Designing a minibinder against an LmrA/YxaF-like regulator

The target is a transcriptional regulator LmrA/YxaF-like C-terminal domain-containing protein from Actinomycetes: MITSAALLLREKGVAGTSIAEVLRHSRGPRGSVGFHFPGGRAELLTDALGWAGGLVTTILREAASQGTRPDEVFAGICDHYEHQLATSEFAAGCPVGAAAQEAYGDAALGPVISSIIDDWHTGLTAVLTRSGHDPDAATDLAMVCISALEGAISMSRVKRSTAPIRTVRDRIVPMLAAPT

The starting design is a 93-residue minibinder: DSEESYKYVVSAFEYNGVTAEKLRKVFEESGDKSEAAERLVEVLARIQAGNESPEEQKRDYAKAYFLLAQIARRNGMSQFEALMEIINSAEEQ

Predicted structure:
Amino acid sequence: MITSAALLLREKGVAGTSIAEVLRHSRGPRGSVGFHFPGGRAELLTDALGWAGGLVTTILREAASQGTRPDEVFAGICDHYEHQLATSEFAAGCPVGAAAQEAYGDAALGPVISSIIDDWHTGLTAVLTRSGHDPDAATDLAMVCISALEGAISMSRVKRSTAPIRTVRDRIVPMLAAPT
Amino acid sequence: DSEESYKYVVSAFEYNGVTAEKLRKVFEESGDKSEAAERLVEVLARIQAGNESPEEQKRDYAKAYFLLAQIARRNGMSQFEALMEIINSAEEQ
Repeated sequence: MITSAALLLREKGVAGTSIAEVLRHSRGPRGSVGFHFPGGRAELLTDALGWAGGLVTTILREAASQGTRPDEVFAGICDHYEHQLATSEFAAGCPVGAAAQEAYGDAALGPVISSIIDDWHTGLTAVLTRSGHDPDAATDLAMVCISALEGAISMSRVKRSTAPIRTVRDRIVPMLAAPT
Repeated sequence: DSEESYKYVVSAFEYNGVTAEKLRKVFEESGDKSEAAERLVEVLARIQAGNESPEEQKRDYAKAYFLLAQIARRNGMSQFEALMEIINSAEEQ
């Protein structure tokens, strides 16, 4: 159910992700009969965002641990979203980014989303500092990368074009290749 | 947190709909006939069959992690790059 909720979130956002739709996407396992989420929809969405956001956090931590170049990391993530958007007819974006737009003021979801973005920021900063970027510059660059890519995903969905992602990739990747 | 670290390859495949069948096709199309590629398909198939105990899953998550690292090294790529190329190629199917 958590996985299905994350997949629906990236296409339909918070408003479009109901318990009934998640159960239908899960193909009605035994759990569909009685709803086994005592916290209801809010708990399900929190867990789905945590799983999808946590995957990105782990990818960034592994990249930092392995010394993967920051330009390669950012370019690869950009290329992935370009492919995902193109192959989904521009329906599938970022579940955390979509939730941030809809639920930034939600008492339950807002703090969770903020914490996930903090983890991404820390993880990408570590990729940059591991490659020799100045820590203060790395902190700023990491937030620029996250903000620019999330904006480009949103623009690509609205415009039904991957050009926003290509532009962000091409302009930011050179900034990451040269330590500051 | 090595347990979380070892899961990320399989979790990324799950999030992106990479089945063992799609993975096999990705390797066939790229011409990767290595033992590591064959074993990664087998490991993913076992995990996706859903019959493993928690301890068996831990071992197979770790196998997938190290097999992808081996595939990446043989191809002159980072593990991250190899992961993303597989995911993107599988989406094009």

The site is almost entirely helical. The binder's first helix lies against target residues including Leu7, Trp51, Leu55 and Thr58. Its fourth helix reaches the target's Glu62 and Gln66, and its fifth runs from the target's Ile59 and Glu72 to His80 and His83. Every structure here, and every gain, loss or tie, is computed rather than measured. Each variant is built on and compared with the best design so far, called the parent sequence.

What does Y65P do in the binder's fourth helix?

Prediction: The swap is expected to reduce affinity. Binder Tyr65 rests against target Glu62 and hydrogen-bonds to both Glu62 and Gln66, whereas proline makes no lasting contact. Binder Ser5 also loses its hydrogen bond to target Glu62. The likely costs are the missing ring and proline's tendency to disrupt helices.

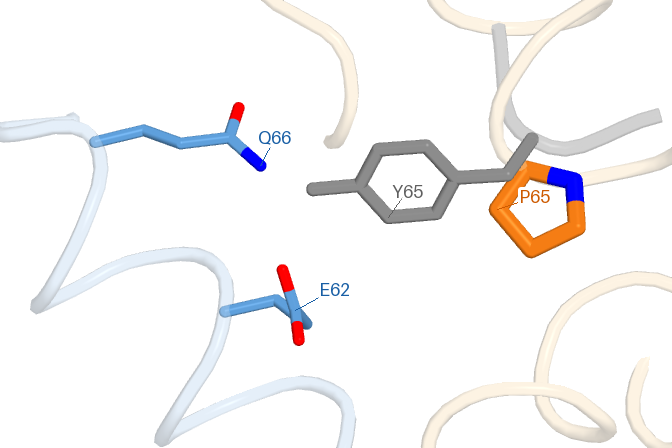
Y65P beside target Glu62 and Gln66, with the old side chain in gray, the new one in orange and the target's residues in blue. Here and below, any dashes link polar atoms that lie close in one sampled model; some don't hold up in repeat predictions, and the text doesn't count them.

How does E14A/F80M, with swaps in the first and fifth helices, fare?

Prediction: It comes out far behind, with no reliable binding arrangement. In the parent sequence, Glu14 hydrogen-bonds to target Thr3, and Phe80 nestles among target Ile59, Glu72, Val73, Gly76 and Ile77. Alanine cannot make that bond, and methionine is a flexible substitute for a flat ring, but the pair does not reveal each swap's share of the loss.

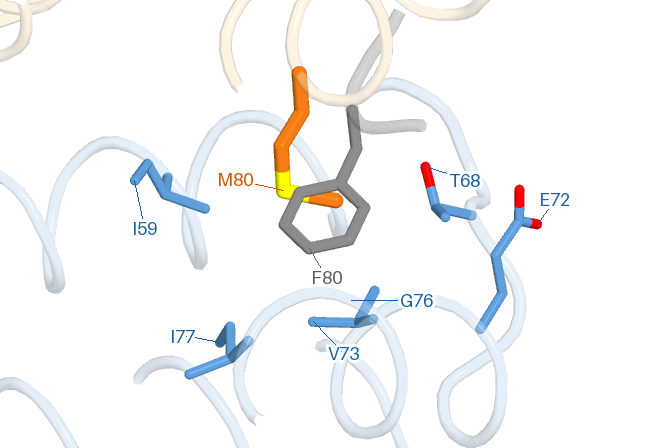
F80M with target Ile59, Thr68, Glu72, Val73, Gly76 and Ile77.

What happens with F80I alone?

Prediction: Binding is predicted to weaken sharply, and the binder's placement becomes uncertain. Isoleucine is hydrophobic, but shorter than phenylalanine and branched near the backbone. Hydrophobicity alone therefore seems insufficient: the mostly nonpolar patch around target Ile59, Val73 and Gly76 probably suits the reach and shape of the ring.

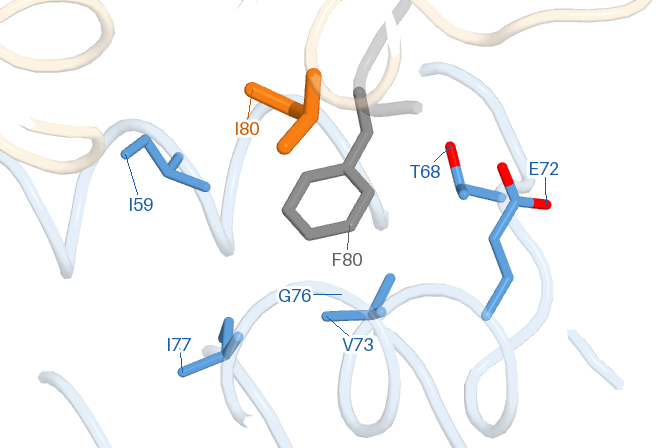
F80I, laid onto the earlier design's pose, with target Ile59, Thr68, Glu72, Val73, Gly76 and Ile77.

What about F80N/N88F, both in the fifth helix?

Prediction: This variant is predicted to destabilize the complex severely, leaving no trustworthy pose. It puts a small polar amide where binder Phe80 meets nonpolar surface, and a bulky ring where binder Asn88 touches target His83. Losing Phe80 could be enough to explain the result, so little can be concluded about position 88.

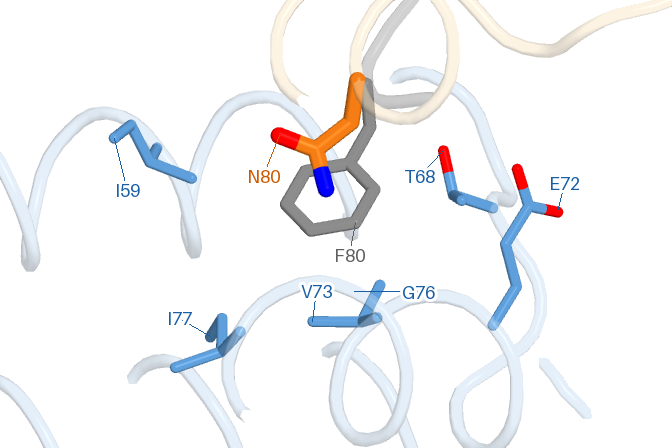
F80N, laid onto the earlier design's pose, with target Ile59, Thr68, Glu72, Val73, Gly76 and Ile77.

How does the charge reversal E81R, in the same helix, turn out?

Prediction: It is expected to enhance affinity. Binder Glu81 sits close to target Glu72, putting two negative charges together. Arginine only grazes Glu72 in this model, so the gain probably comes from relieving repulsion more than from any new contact. The E81R variant becomes the parent sequence.

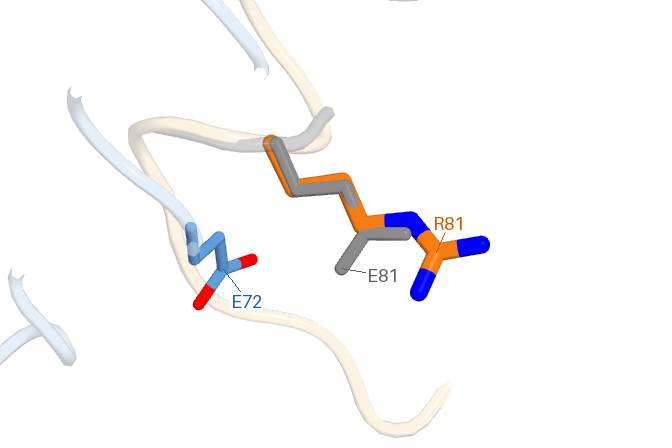
E81R near target Glu72.

What follows from Q79T, at the start of the fifth helix?

Prediction: The variant falls behind its parent. Binder Gln79 hydrogen-bonds to target Gln66, while threonine hardly reaches it. Binder Ser5 also loses its hydrogen bond to target Glu62, and binder Tyr65 its packing against that residue. Threonine's hydroxyl may sit too close to the backbone to maintain the link to Gln66.

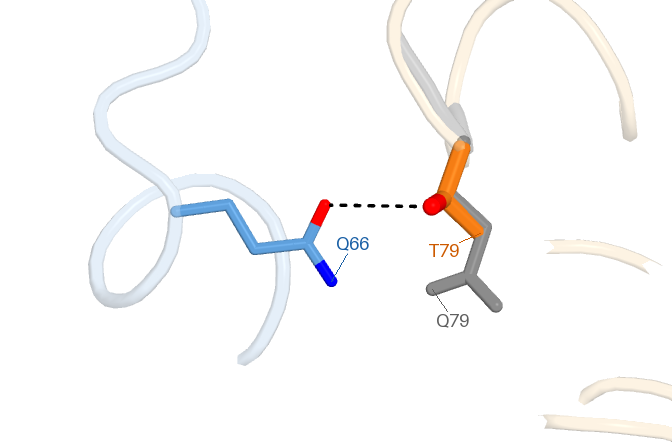
Q79T near target Gln66.

Does E91K, near the binder's C-terminus, make a difference?

Prediction: Affinity is expected to stay about the same. In the parent sequence, Glu91 hydrogen-bonds to target His83, whereas lysine only brushes target His80, His83, Gln84 and Thr87. A hydrogen bond from binder Asn16 to target His80 disappears too. Neither bond seems essential, perhaps because water can readily satisfy polar groups at the interface's edge. The swap is not kept.

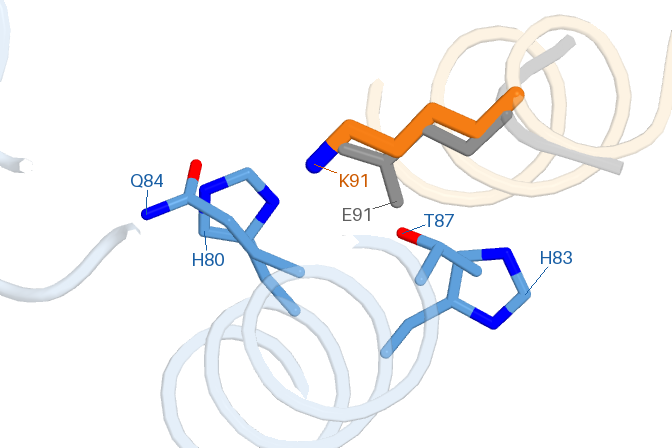
E91K with target His80, His83, Gln84 and Thr87.

Where does Q79D/E91Q, touching both ends of the fifth helix, land?

Prediction: It comes out roughly level, and the parent sequence stays. Binder Asp79 keeps the hydrogen bond to target Gln66 and also nestles against it. Binder Gln91, like lysine, gives up the bond to target His83. Offsetting effects cannot be excluded, but the result suggests that position 79 can take a shorter side chain if it still bonds to Gln66.

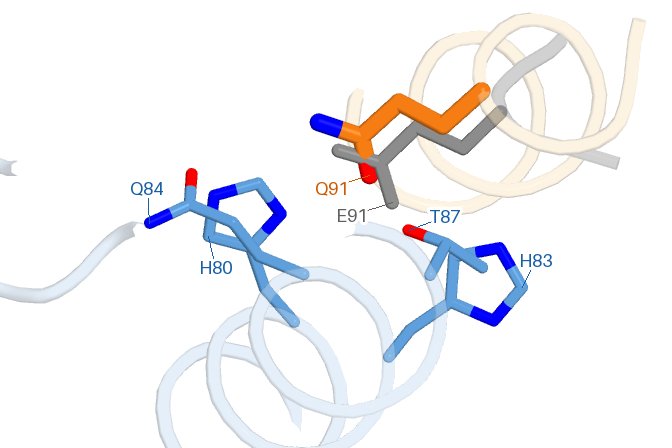
E91Q with target His80, His83, Gln84 and Thr87.

What is the effect of F80E in the fifth helix?

Prediction: A large drop in affinity is expected. Binder Glu80 still touches target Ile59 but leaves the rest of the phenylalanine's patch. It hydrogen-bonds to the backbone of target Ala63 and lies near the like charge of target Glu62. Binder Ala12 and Glu14 lose their contacts with target Leu55 and Thr3, respectively. New contacts, including a salt bridge from binder Arg81 to target Glu72, evidently cannot make up for the lost ring.

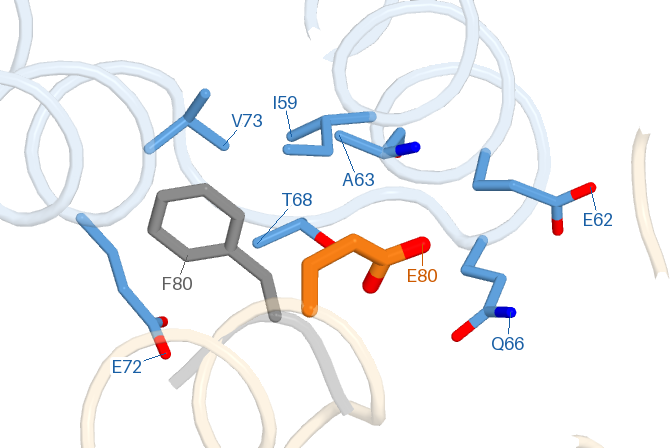
F80E with target Ile59, Glu62, Ala63, Gln66, Thr68, Glu72 and Val73.

How does the complex respond to S78A, in the loop before the fifth helix?

Prediction: The swap is predicted to destabilize it greatly. Binder Ser78 hydrogen-bonds to target Glu72, while alanine, lacking the hydroxyl, only skims target Gln66 and Thr68. The binder shifts: its Ser5 loses the bond to target Glu62, and its Tyr8 comes away from target Ile59 and Glu62. The hydroxyl probably helps position the whole binder, and may also cap the helix that follows.

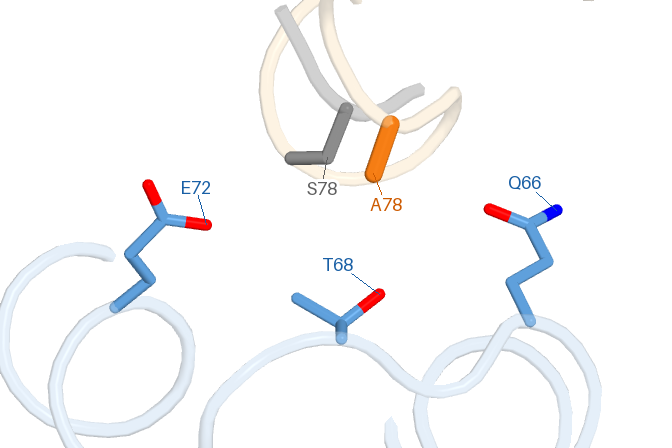
S78A with target Gln66, Thr68 and Glu72.

What comes of D1H/F80H, at the N-terminus and in the fifth helix?

Prediction: The pair is predicted to weaken binding greatly, and no dependable pose emerges. Binder Asp1 has only a glancing contact with target Glu62, so position 80 is the likelier cause, though the swaps are not separated. Histidine is aromatic, but smaller and more polar than phenylalanine, and plausibly a poor match for target Ile59, Val73 and Ile77.

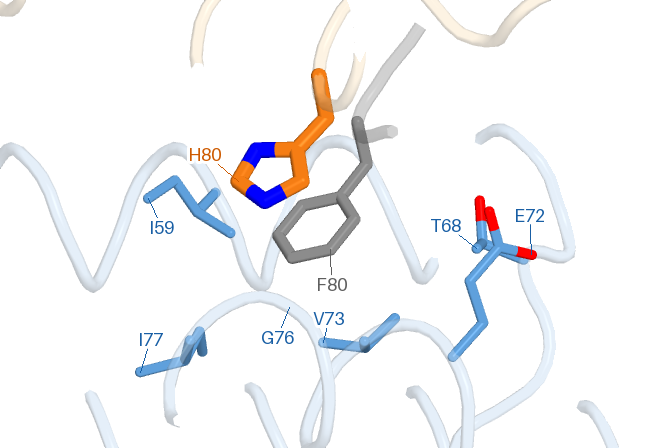
F80H with target Ile59, Thr68, Glu72, Val73, Gly76 and Ile77.

And D1P/Y8M, at the N-terminus and in the first helix?

Prediction: This variant is predicted to strengthen binding. Binder Pro1 stays as marginal to the interface as aspartate, though it removes a negative charge near target Glu62. Binder Met8 covers the same target residues as tyrosine (Thr58, Ile59 and Glu62), and its flexible chain may fit them more comfortably.

Elsewhere, binder Ser5 settles against target Glu62 and binder Asn88 gains a backbone hydrogen bond with target His83. Bonds from binder Tyr15 to target Arg10 and from binder Asn16 to target His80 are lost. Neither swap can be credited alone, and both join E81R in the new parent sequence.

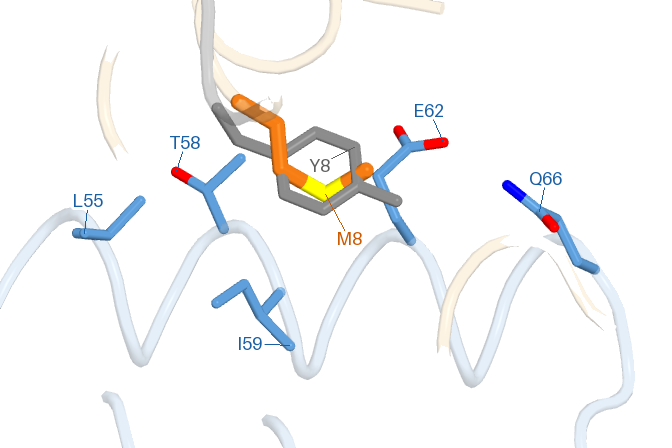
Y8M with target Leu55, Thr58, Ile59, Glu62 and Gln66.

What does R81L do in the fifth helix?

Prediction: No clear change in affinity is expected, and the swap is set aside. In the current parent sequence, Arg81 forms a salt bridge with target Glu72, while leucine simply leans against that residue. The tie supports the idea that E81R helps mainly by removing a negative charge.

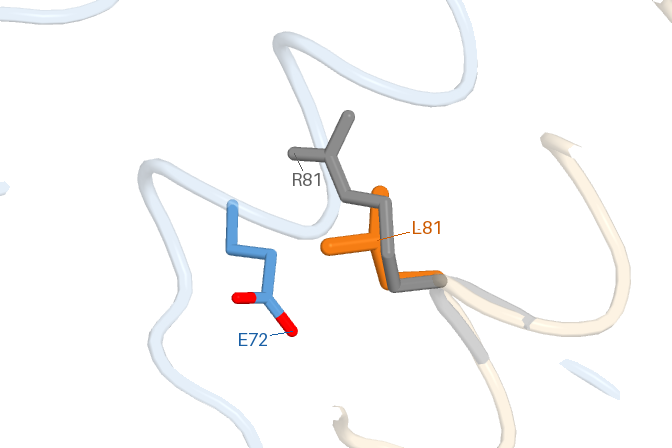
R81L near target Glu72.

How does L67A/E92D, in the fourth and fifth helices, compare?

Prediction: The complex is predicted to be about as stable as before. Neither leucine nor alanine at binder position 67 makes steady contact with the target. Binder Asp92 hydrogen-bonds to target His83, where glutamate merely rests against it, and binder Tyr15 regains its backbone bond with target Arg10. These additions bring no net benefit, so neither swap is carried forward.

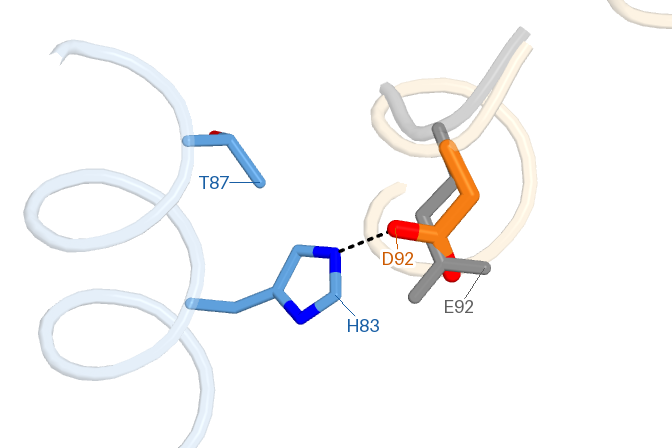
E92D with target His83 and Thr87.

What if the fifth helix carries R81N?

Prediction: It finishes about even with the parent sequence, which is retained. Asparagine touches target Glu72 without a salt bridge. Binder Tyr15 recovers its bond with target Arg10, while binder Asn88 loses its backbone bond with target His83 and binder Glu91 loses its packing there. Positive, nonpolar and neutral polar side chains now all perform alike at position 81.

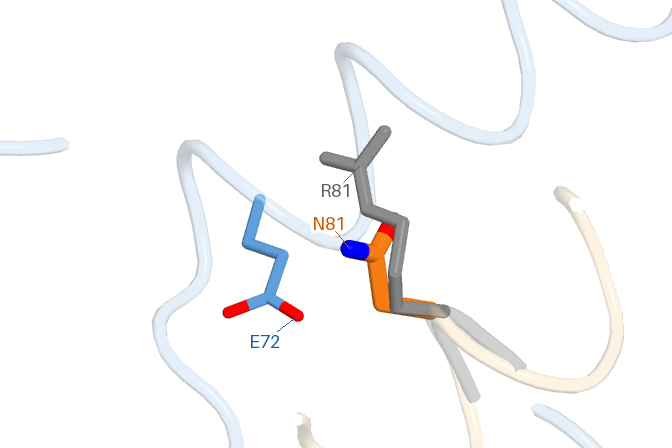
R81N near target Glu72.

How does L83V, further along that helix, perform?

Prediction: It is predicted to weaken binding. Binder Leu83 makes only light contact with target Ile59, and valine makes none that lasts, while binder Tyr15 and Asn16 regain their hydrogen bonds. The contacts explain this loss poorly. The shorter, branched valine may suit the helix or the binder's own packing less well.

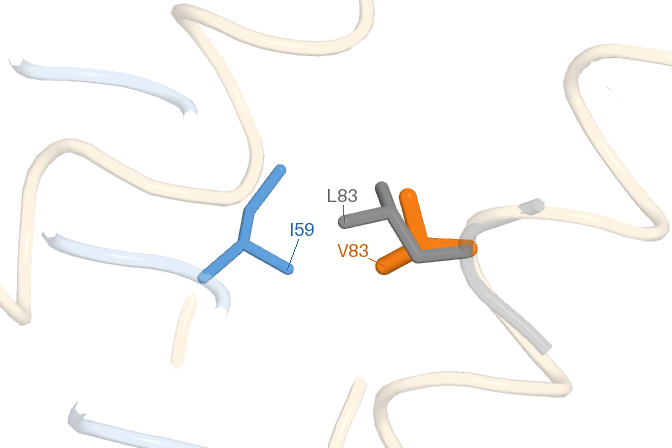
L83V near target Ile59.

What is the outcome of Y65F/R81L, in the fourth and fifth helices?

Prediction: Binding is predicted to remain much the same, so the parent sequence stands. Binder Phe65 loses the hydrogen bonds to target Glu62 and Gln66 but keeps its ring against Glu62. Binder Leu81 again replaces a salt bridge with simple contact, and binder Glu92 trades packing for a hydrogen bond to target His83. Since R81L alone is neutral, the Tyr65 hydroxyl appears dispensable. The earlier loss with proline more likely reflects the missing ring or a disturbed helix.

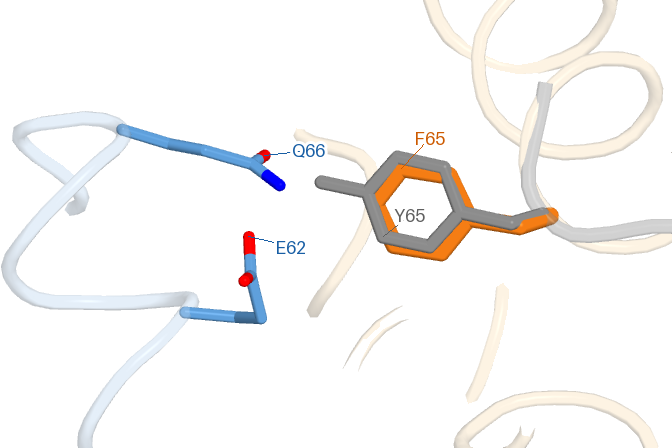
Y65F with target Glu62 and Gln66.

The best design overall carries D1P/Y8M/E81R and comes out far ahead of the start in the prediction, with a confidently modelled interface: PSEESYKMVVSAFEYNGVTAEKLRKVFEESGDKSEAAERLVEVLARIQAGNESPEEQKRDYAKAYFLLAQIARRNGMSQFRALMEIINSAEEQ

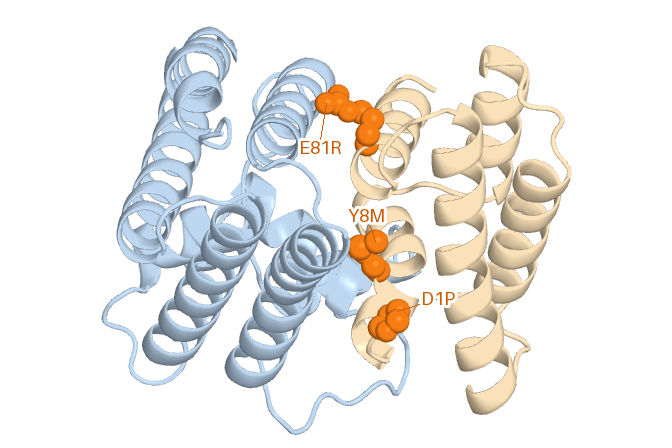
The final complex, with the target in pale blue, the binder in pale orange and the side chains that differ from the start as orange spheres.

Above all, the predictions favor phenylalanine at binder position 80, against target Ile59, Val73, Gly76 and Ile77, and serine at 78, bonded to target Glu72. Around these, they favor a side chain at binder position 79 that bonds to target Gln66, an aromatic ring at 65 against target Glu62, and leucine over valine at 83. On the binder's first helix, Met8 is favored in combination with Pro1. Binder Ala12 and Tyr15 cover the nonpolar surface around target Leu55, though neither is varied here.

Binder position 81 accepts arginine, leucine or asparagine, and positions 91 and 92 appear tolerant of the polar swaps tried. The predictions argue against a negative charge at 81 beside target Glu72, proline at 65, threonine at 79, loss of the Ser78 hydroxyl and every tested replacement of Phe80.